The surface at issue belongs to a RES domain-containing protein from Desulfobacterales, and the sequence shown may be a single domain of it. Helices, strands and loops all contribute, placing basic and acidic side chains beside nonpolar patches and exposed backbone. Its partner is a helical minibinder of 70 residues, which at first has no reliably predicted position on the target. All structures here are predictions, and every verdict on binding is computed from them, not measured.

Target sequence: MEIASYRIVKQRHVASAFDGEGARRNGGRWNSSGIPLVYTSESLALCCLEIFVHLPSYKLLQEYVYIVVQFDSDLVTDAEISKGWDSRPVSRSSQSIGNQWVRDGKSPVLKVPSVIIPDGSNYLLNVGHPDFSKIRIGEPMPMSFDPRLLKG

Starting binder: KKKFKKLTLEEFYDKLIEIFLDSGGENIEYVLKKLAKKIGATEEEKDKLIELFEKDDEEAVEYFNKLIER

Each round edits the baseline, the best design up to that point.

## Round 1: E18L

Glu18, in the binder's first helix, becomes leucine, trading a charge for a nonpolar side chain. It has no dependable contacts to lose. Predicted binding is essentially unchanged, and the baseline stays. The binder still finds no definite position.

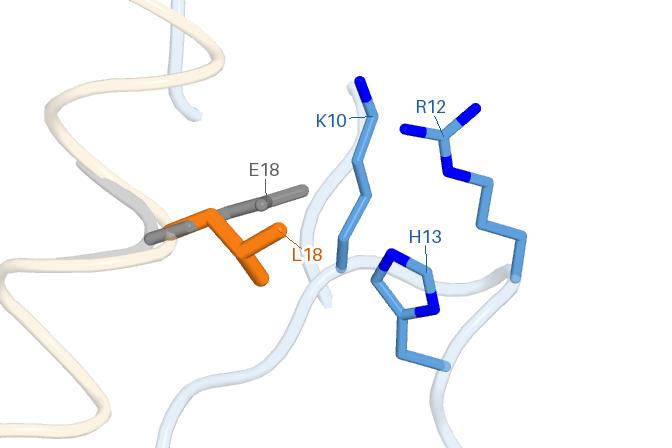
E18L near target Lys10, Arg12 and His13, with the old side chain gray, the new one orange and target residues blue. Only one of the repeated predictions is pictured each time, with dashes for its possible hydrogen bonds; the description keeps to bonds found in a majority of the models.

## Round 2: I19Q

Next door, binder Ile19, whose partners are equally uncertain, becomes polar glutamine. The calculation shows no real preference, so isoleucine remains. Gln19 makes no lasting contact with the target.

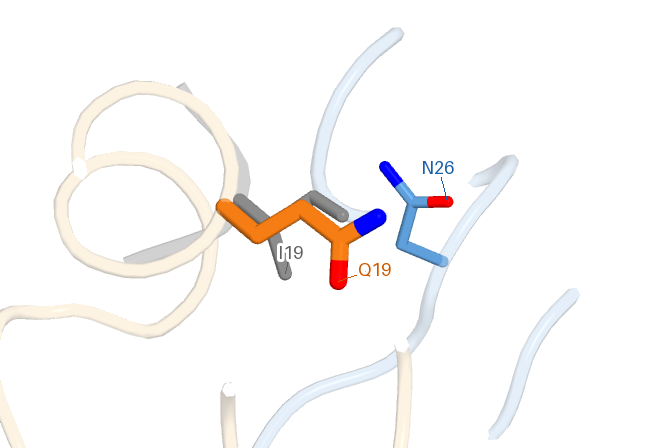
I19Q beside target Asn26.

## Round 3: E26K

This edit reverses the charge of Glu26, in the loop after the binder's first helix, where no contacts can yet be assigned. Predicted affinity is lower, and the edit is dropped. Neither version docks convincingly, so the structures offer no explanation.

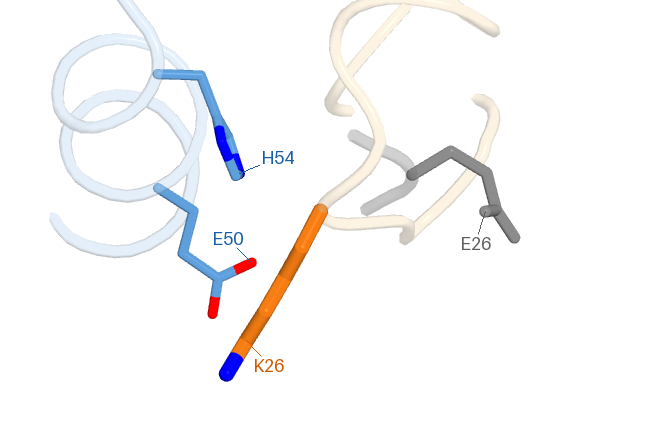
E26K near target Glu50 and His54, with the old binder laid onto the new pose.

## Round 4: N27D

In the same binder loop, Asn27, also without defined partners, becomes aspartate, similar in shape but negatively charged. The modelled interface improves, and N27D enters the baseline. The binder now has a defined position, with Asp27 resting against target Val90 and hydrogen-bonding to its backbone. A carboxylate is a good hydrogen-bond acceptor, and the nearby target Arg29 and Arg88 plausibly welcome its charge.

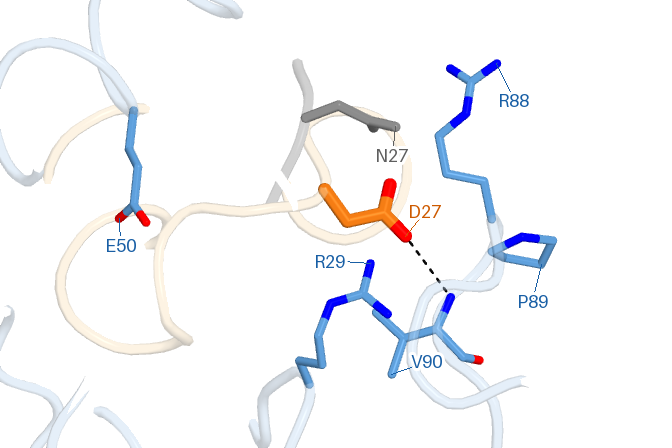
N27D among target Arg29, Glu50, Arg88, Pro89 and Val90.

## Round 5: I28R

Ile28, in the binder's second helix, lies against target His54 and is replaced by arginine. Predicted binding hardly moves, and the baseline is retained. Arg28 hydrogen-bonds to His54, but binder Leu21 loses its backbone hydrogen bond to target Arg7. Gain and loss may cancel.

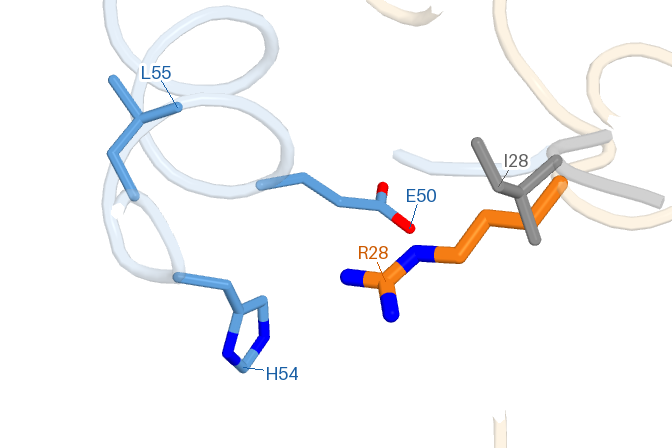
I28R near target Glu50, His54 and Leu55.

## Round 6: G25H

Binder Gly25, a loop residue that just grazes target Glu50, becomes histidine. The modelled interaction is about as strong as before, and glycine stays. His25 finds no regular partner, while binder Glu26 loses contacts with target Ser114, Val115 and Asn122, apparently at little cost.

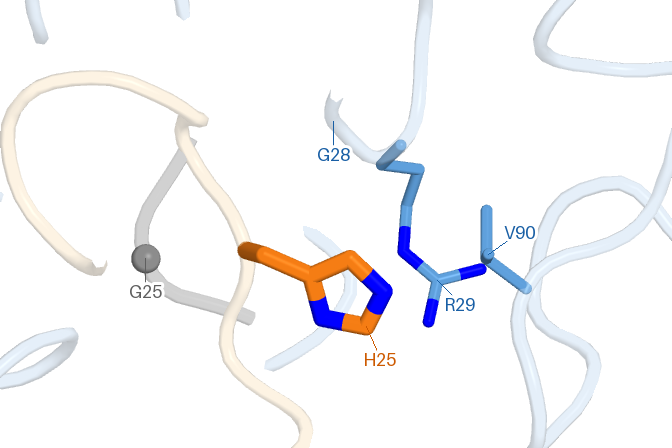
G25H near target Gly28, Arg29 and Val90.

## Round 7: S23D and F53E

Two acids are introduced together. Ser23, in the binder's first helix, shares a backbone-to-backbone hydrogen bond with target Arg29, whereas Phe53, in the third helix, has no consistent target contact. The pair is disfavored by the calculation and discarded. The binder loses its defined position. Aspartate may fit poorly so close to the target backbone, or glutamate may disturb the binder's own packing; the two cannot be separated.

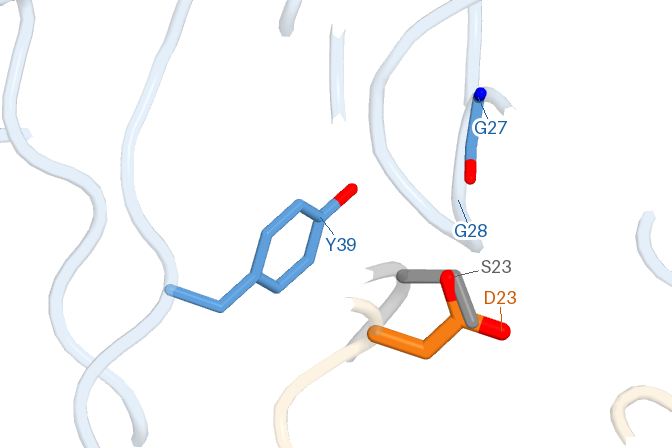
S23D beside target Gly27, Gly28 and Tyr39.

## Round 8: D27E and Y30D

Binder Asp27, which holds target Val90, lengthens to glutamate. Binder Tyr30, in the second helix, becomes aspartate; its ring lies over target Gly27, Gly28 and Val90, and it hydrogen-bonds to the backbone of target Asn26 and Gly28.

Predicted affinity stays about level, and neither edit is kept. Glu27 forms a salt bridge with target Arg88, while Asp30 only brushes target Pro89 and Val90. Binder Glu26 shifts toward target Gly28 and Val90, and binder Lys34 bonds to the backbone of target Gly27. These new contacts may offset the loss of the ring.

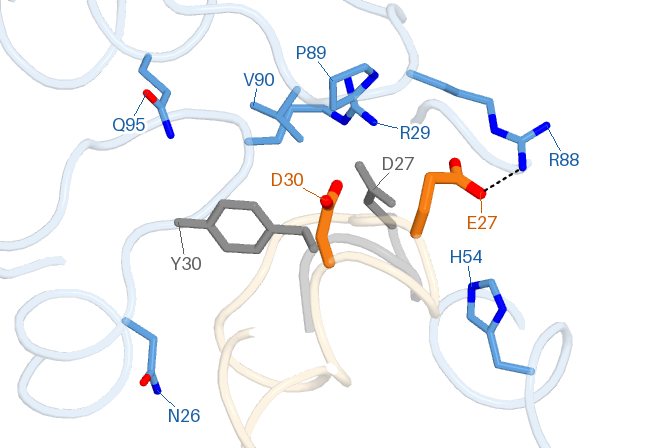
D27E and Y30D near target Asn26, Arg29, Arg88, Pro89 and Val90.

## Round 9: E26S

Binder Glu26 is shortened to serine. The glutamate forms a salt bridge with target Arg29, hydrogen-bonds to Asn122 and the Val115 backbone, and touches Ser114, though it sits near the like charge of target Glu50.

Predicted binding is little changed, and the baseline stands. Ser26 makes just a hydrogen bond to the Arg29 backbone, and binder Glu10 leaves target Leu60. Relief of the repulsion from Glu50 may compensate for the lost bonds.

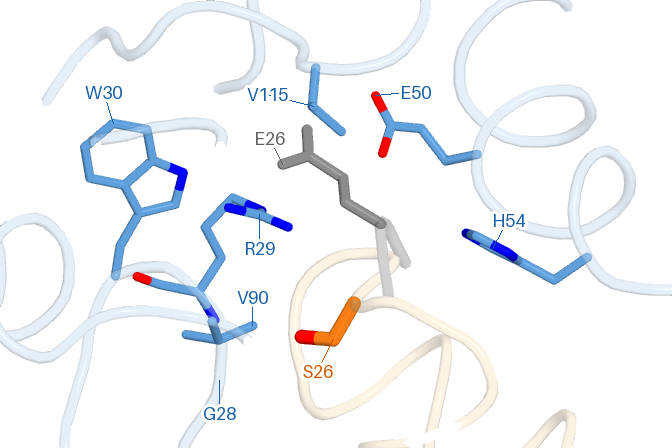
E26S near target Arg29, Glu50, His54 and Val115.

## Round 10: D22N

Asp22, in the binder's first helix, forms a salt bridge with target Arg7 and sits against target Gly22. Asparagine keeps its shape without the charge. The modelled interaction gets weaker, so aspartate is retained. The binder no longer docks reliably, which suggests that the charge pair helps fix its position.

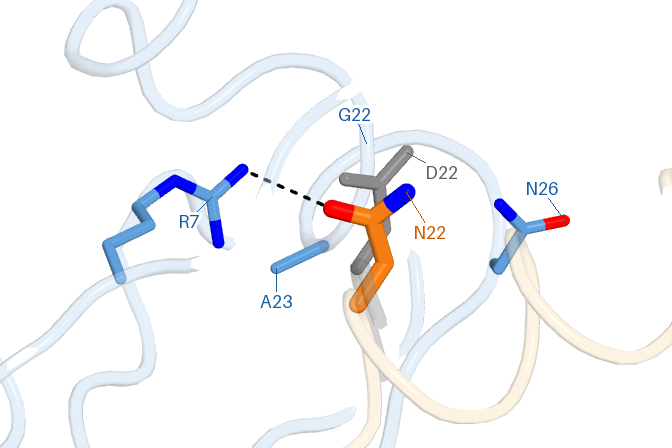
D22N near target Arg7, Gly22, Ala23 and Asn26.

## Round 11: E18Q

Binder Glu18, now in faint contact with target His13 and Tyr64, becomes its neutral amide. The calculation rates the two about equally, and the edit is set aside. Gln18 hydrogen-bonds to His13, but this bond appears to add little.

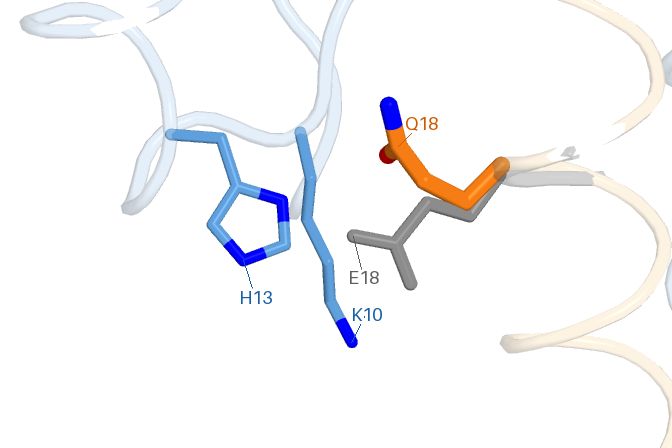
E18Q near target Lys10 and His13.

## Round 12: E26M and D27L

Both acids of the binder loop become nonpolar. Glu26 engages target Arg29, Ser114, Val115 and Asn122, and Asp27 bonds to the target Val90 backbone. The modelled interface deteriorates sharply, and the pair is rejected. No dependable docking survives. Neither new side chain can replace a carboxylate's polar bonds, a likely cause, although the effect cannot be divided between them.

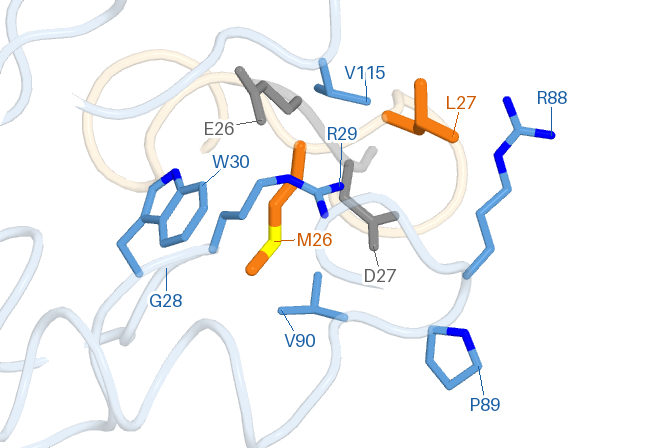
E26M and D27L near target Arg29, Arg88, Val90 and Val115.

## Round 13: K34Q and I39V

Both edits fall in the binder's second helix. Lys34 leans on target Asn26 and hydrogen-bonds to its backbone and to target Ser33, while Ile39 has no persistent target contact. Predicted affinity is higher, and both edits are carried forward. Gln34 only skims Asn26, and Val39 remains off the interface, so the contacts do not explain the gain. Removing positive charge near an arginine-rich surface might help, but neither edit is tested alone.

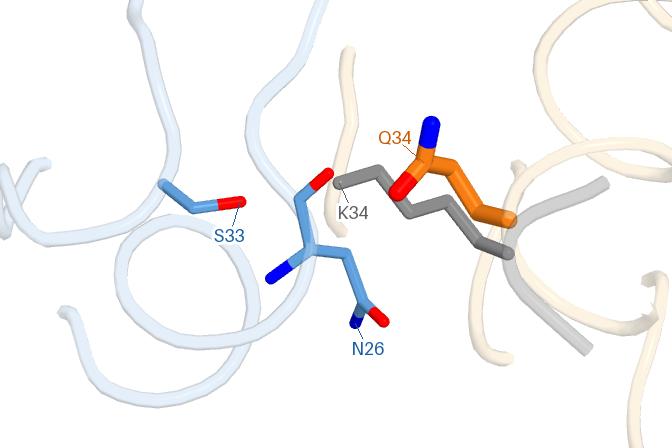
K34Q beside target Asn26 and Ser33.

## Round 14: S23K

In this baseline, binder Ser23 lightly touches target Gly27, Gly28, Arg29 and Tyr39. It becomes lysine. Predicted binding is greatly reduced, and serine stays. The binder's position becomes uncertain. As the design containing Asp23 also lost ground, a shortage of room is a more economical explanation than the sign of the charge.

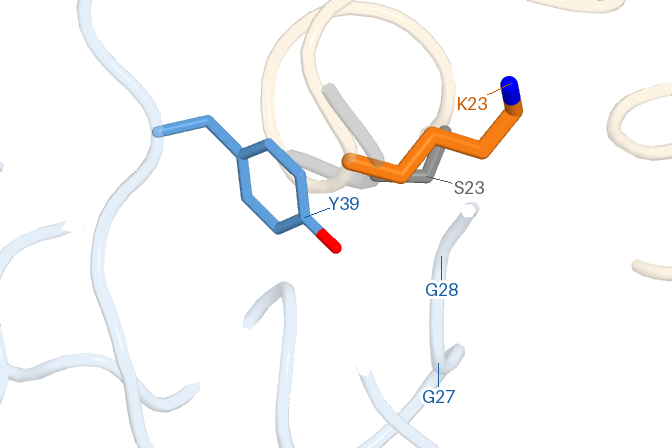
S23K beside target Gly27, Gly28 and Tyr39.

## Round 15: F20V and E26H

Phe20, in the binder's first helix, rests on target Glu50 and Ile51 and shrinks to valine. Binder Glu26, now hydrogen-bonded to target Ser114, Asn122 and the Val115 backbone and touching Ile116, becomes histidine.

The calculation disfavors the combination, which is not adopted. The binder shifts: Val20 meets target His54, and His26 lies against target Gly28 and Val90, its backbone bonding to His54. Binder Tyr13 loses its packing on His54, and binder Tyr30 leaves target Gly27. New hydrogen bonds from binder Asp14 and Gly25 evidently fail to compensate, and either edit could be responsible.

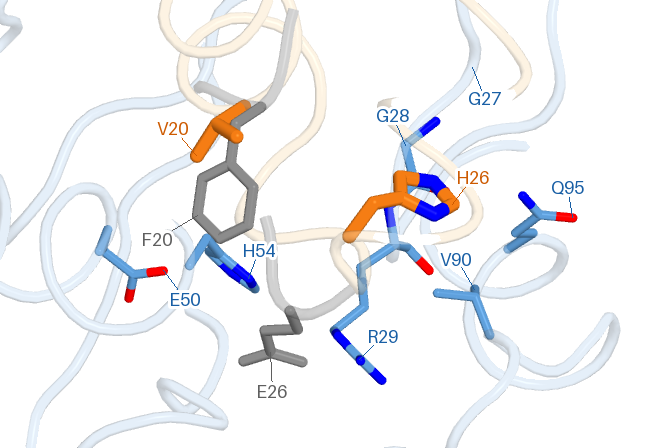
F20V and E26H near target Gly28, Glu50, His54 and Val90, with the old binder laid onto the new pose.

## Round 16: E10D

Glu10, in the binder's first helix, lies against target Leu60 and is shortened by one carbon. Predicted affinity is much the same, and the baseline holds. Asp10 scarcely reaches Leu60, suggesting that this contact matters little.

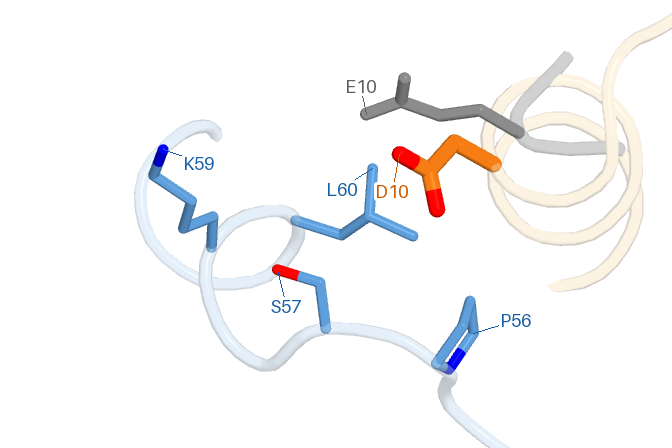
E10D near target Pro56, Ser57, Lys59 and Leu60.

## Round 17: K46Q

Lys46, in the binder's third helix, makes no regular target contact and becomes neutral glutamine. The modelled interaction gets stronger, and K46Q joins the baseline. Gln46 is likewise away from the target, so contacts give no explanation; an effect on overall charge or the binder's fold is possible.

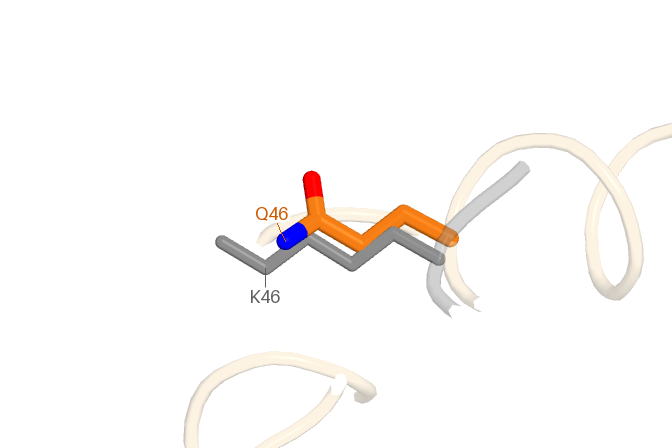
K46Q, with no target residue close enough to be drawn.

## Round 18: E18R

Binder Glu18, which hydrogen-bonds to target His13 in this baseline, becomes arginine. Predicted binding is improved, and the edit is kept. Arg18 preserves the hydrogen bond and also packs against His13. Leucine and glutamine made no clear difference in earlier baselines, so the benefit probably comes from a long side chain that does both, more than from removing the acid.

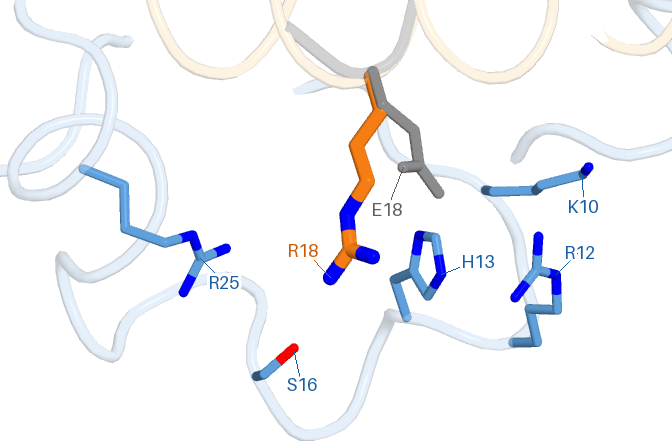
E18R near target Lys10, Arg12, His13, Ser16 and Arg25.

## What the target asks of a binder

The best design carries E18R, N27D, K34Q, I39V and K46Q. Its predicted binding is far better than that of the start, and its interface is modelled with confidence.

Final binder: KKKFKKLTLEEFYDKLIRIFLDSGGEDIEYVLKQLAKKVGATEEEQDKLIELFEKDDEEAVEYFNKLIER

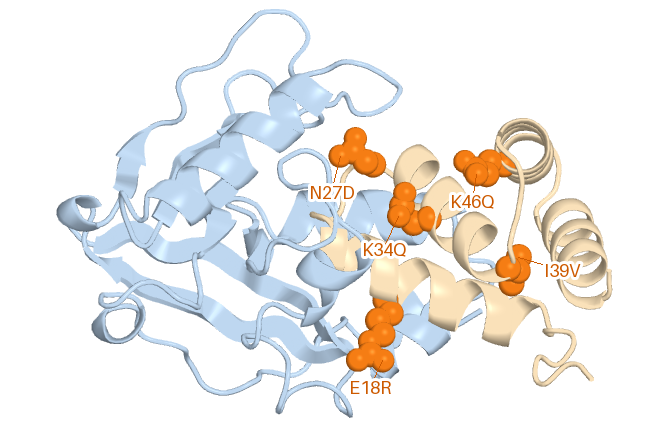
The final complex, with the target pale blue, the binder pale orange and the side chains that differ from the start as orange spheres.

The predictions favor acids at binder positions 22 and 27, where the final aspartates pair with target Arg7 and Arg29. They favor a small residue at 23, whose serine bonds to the backbone of target Gly27, and arginine at 18 against target His13. Binder position 26 accepts glutamate or serine, whereas lysine, and the pairs containing methionine or histidine, are disfavored.

Around these polar contacts, binder Tyr13, Ile17, Phe20 and Leu21 cover target Ile8, Ile51, His54, Leu55, Pro56 and Tyr64, though none is tested alone. Binder positions 10, 25 and 28 tolerate the edits tried. Glutamine at 46, and Gln34 together with Val39, are favored for reasons the contacts leave open. The calculations argue against neutralizing Asp22, putting a long side chain at 23, or making both loop acids nonpolar.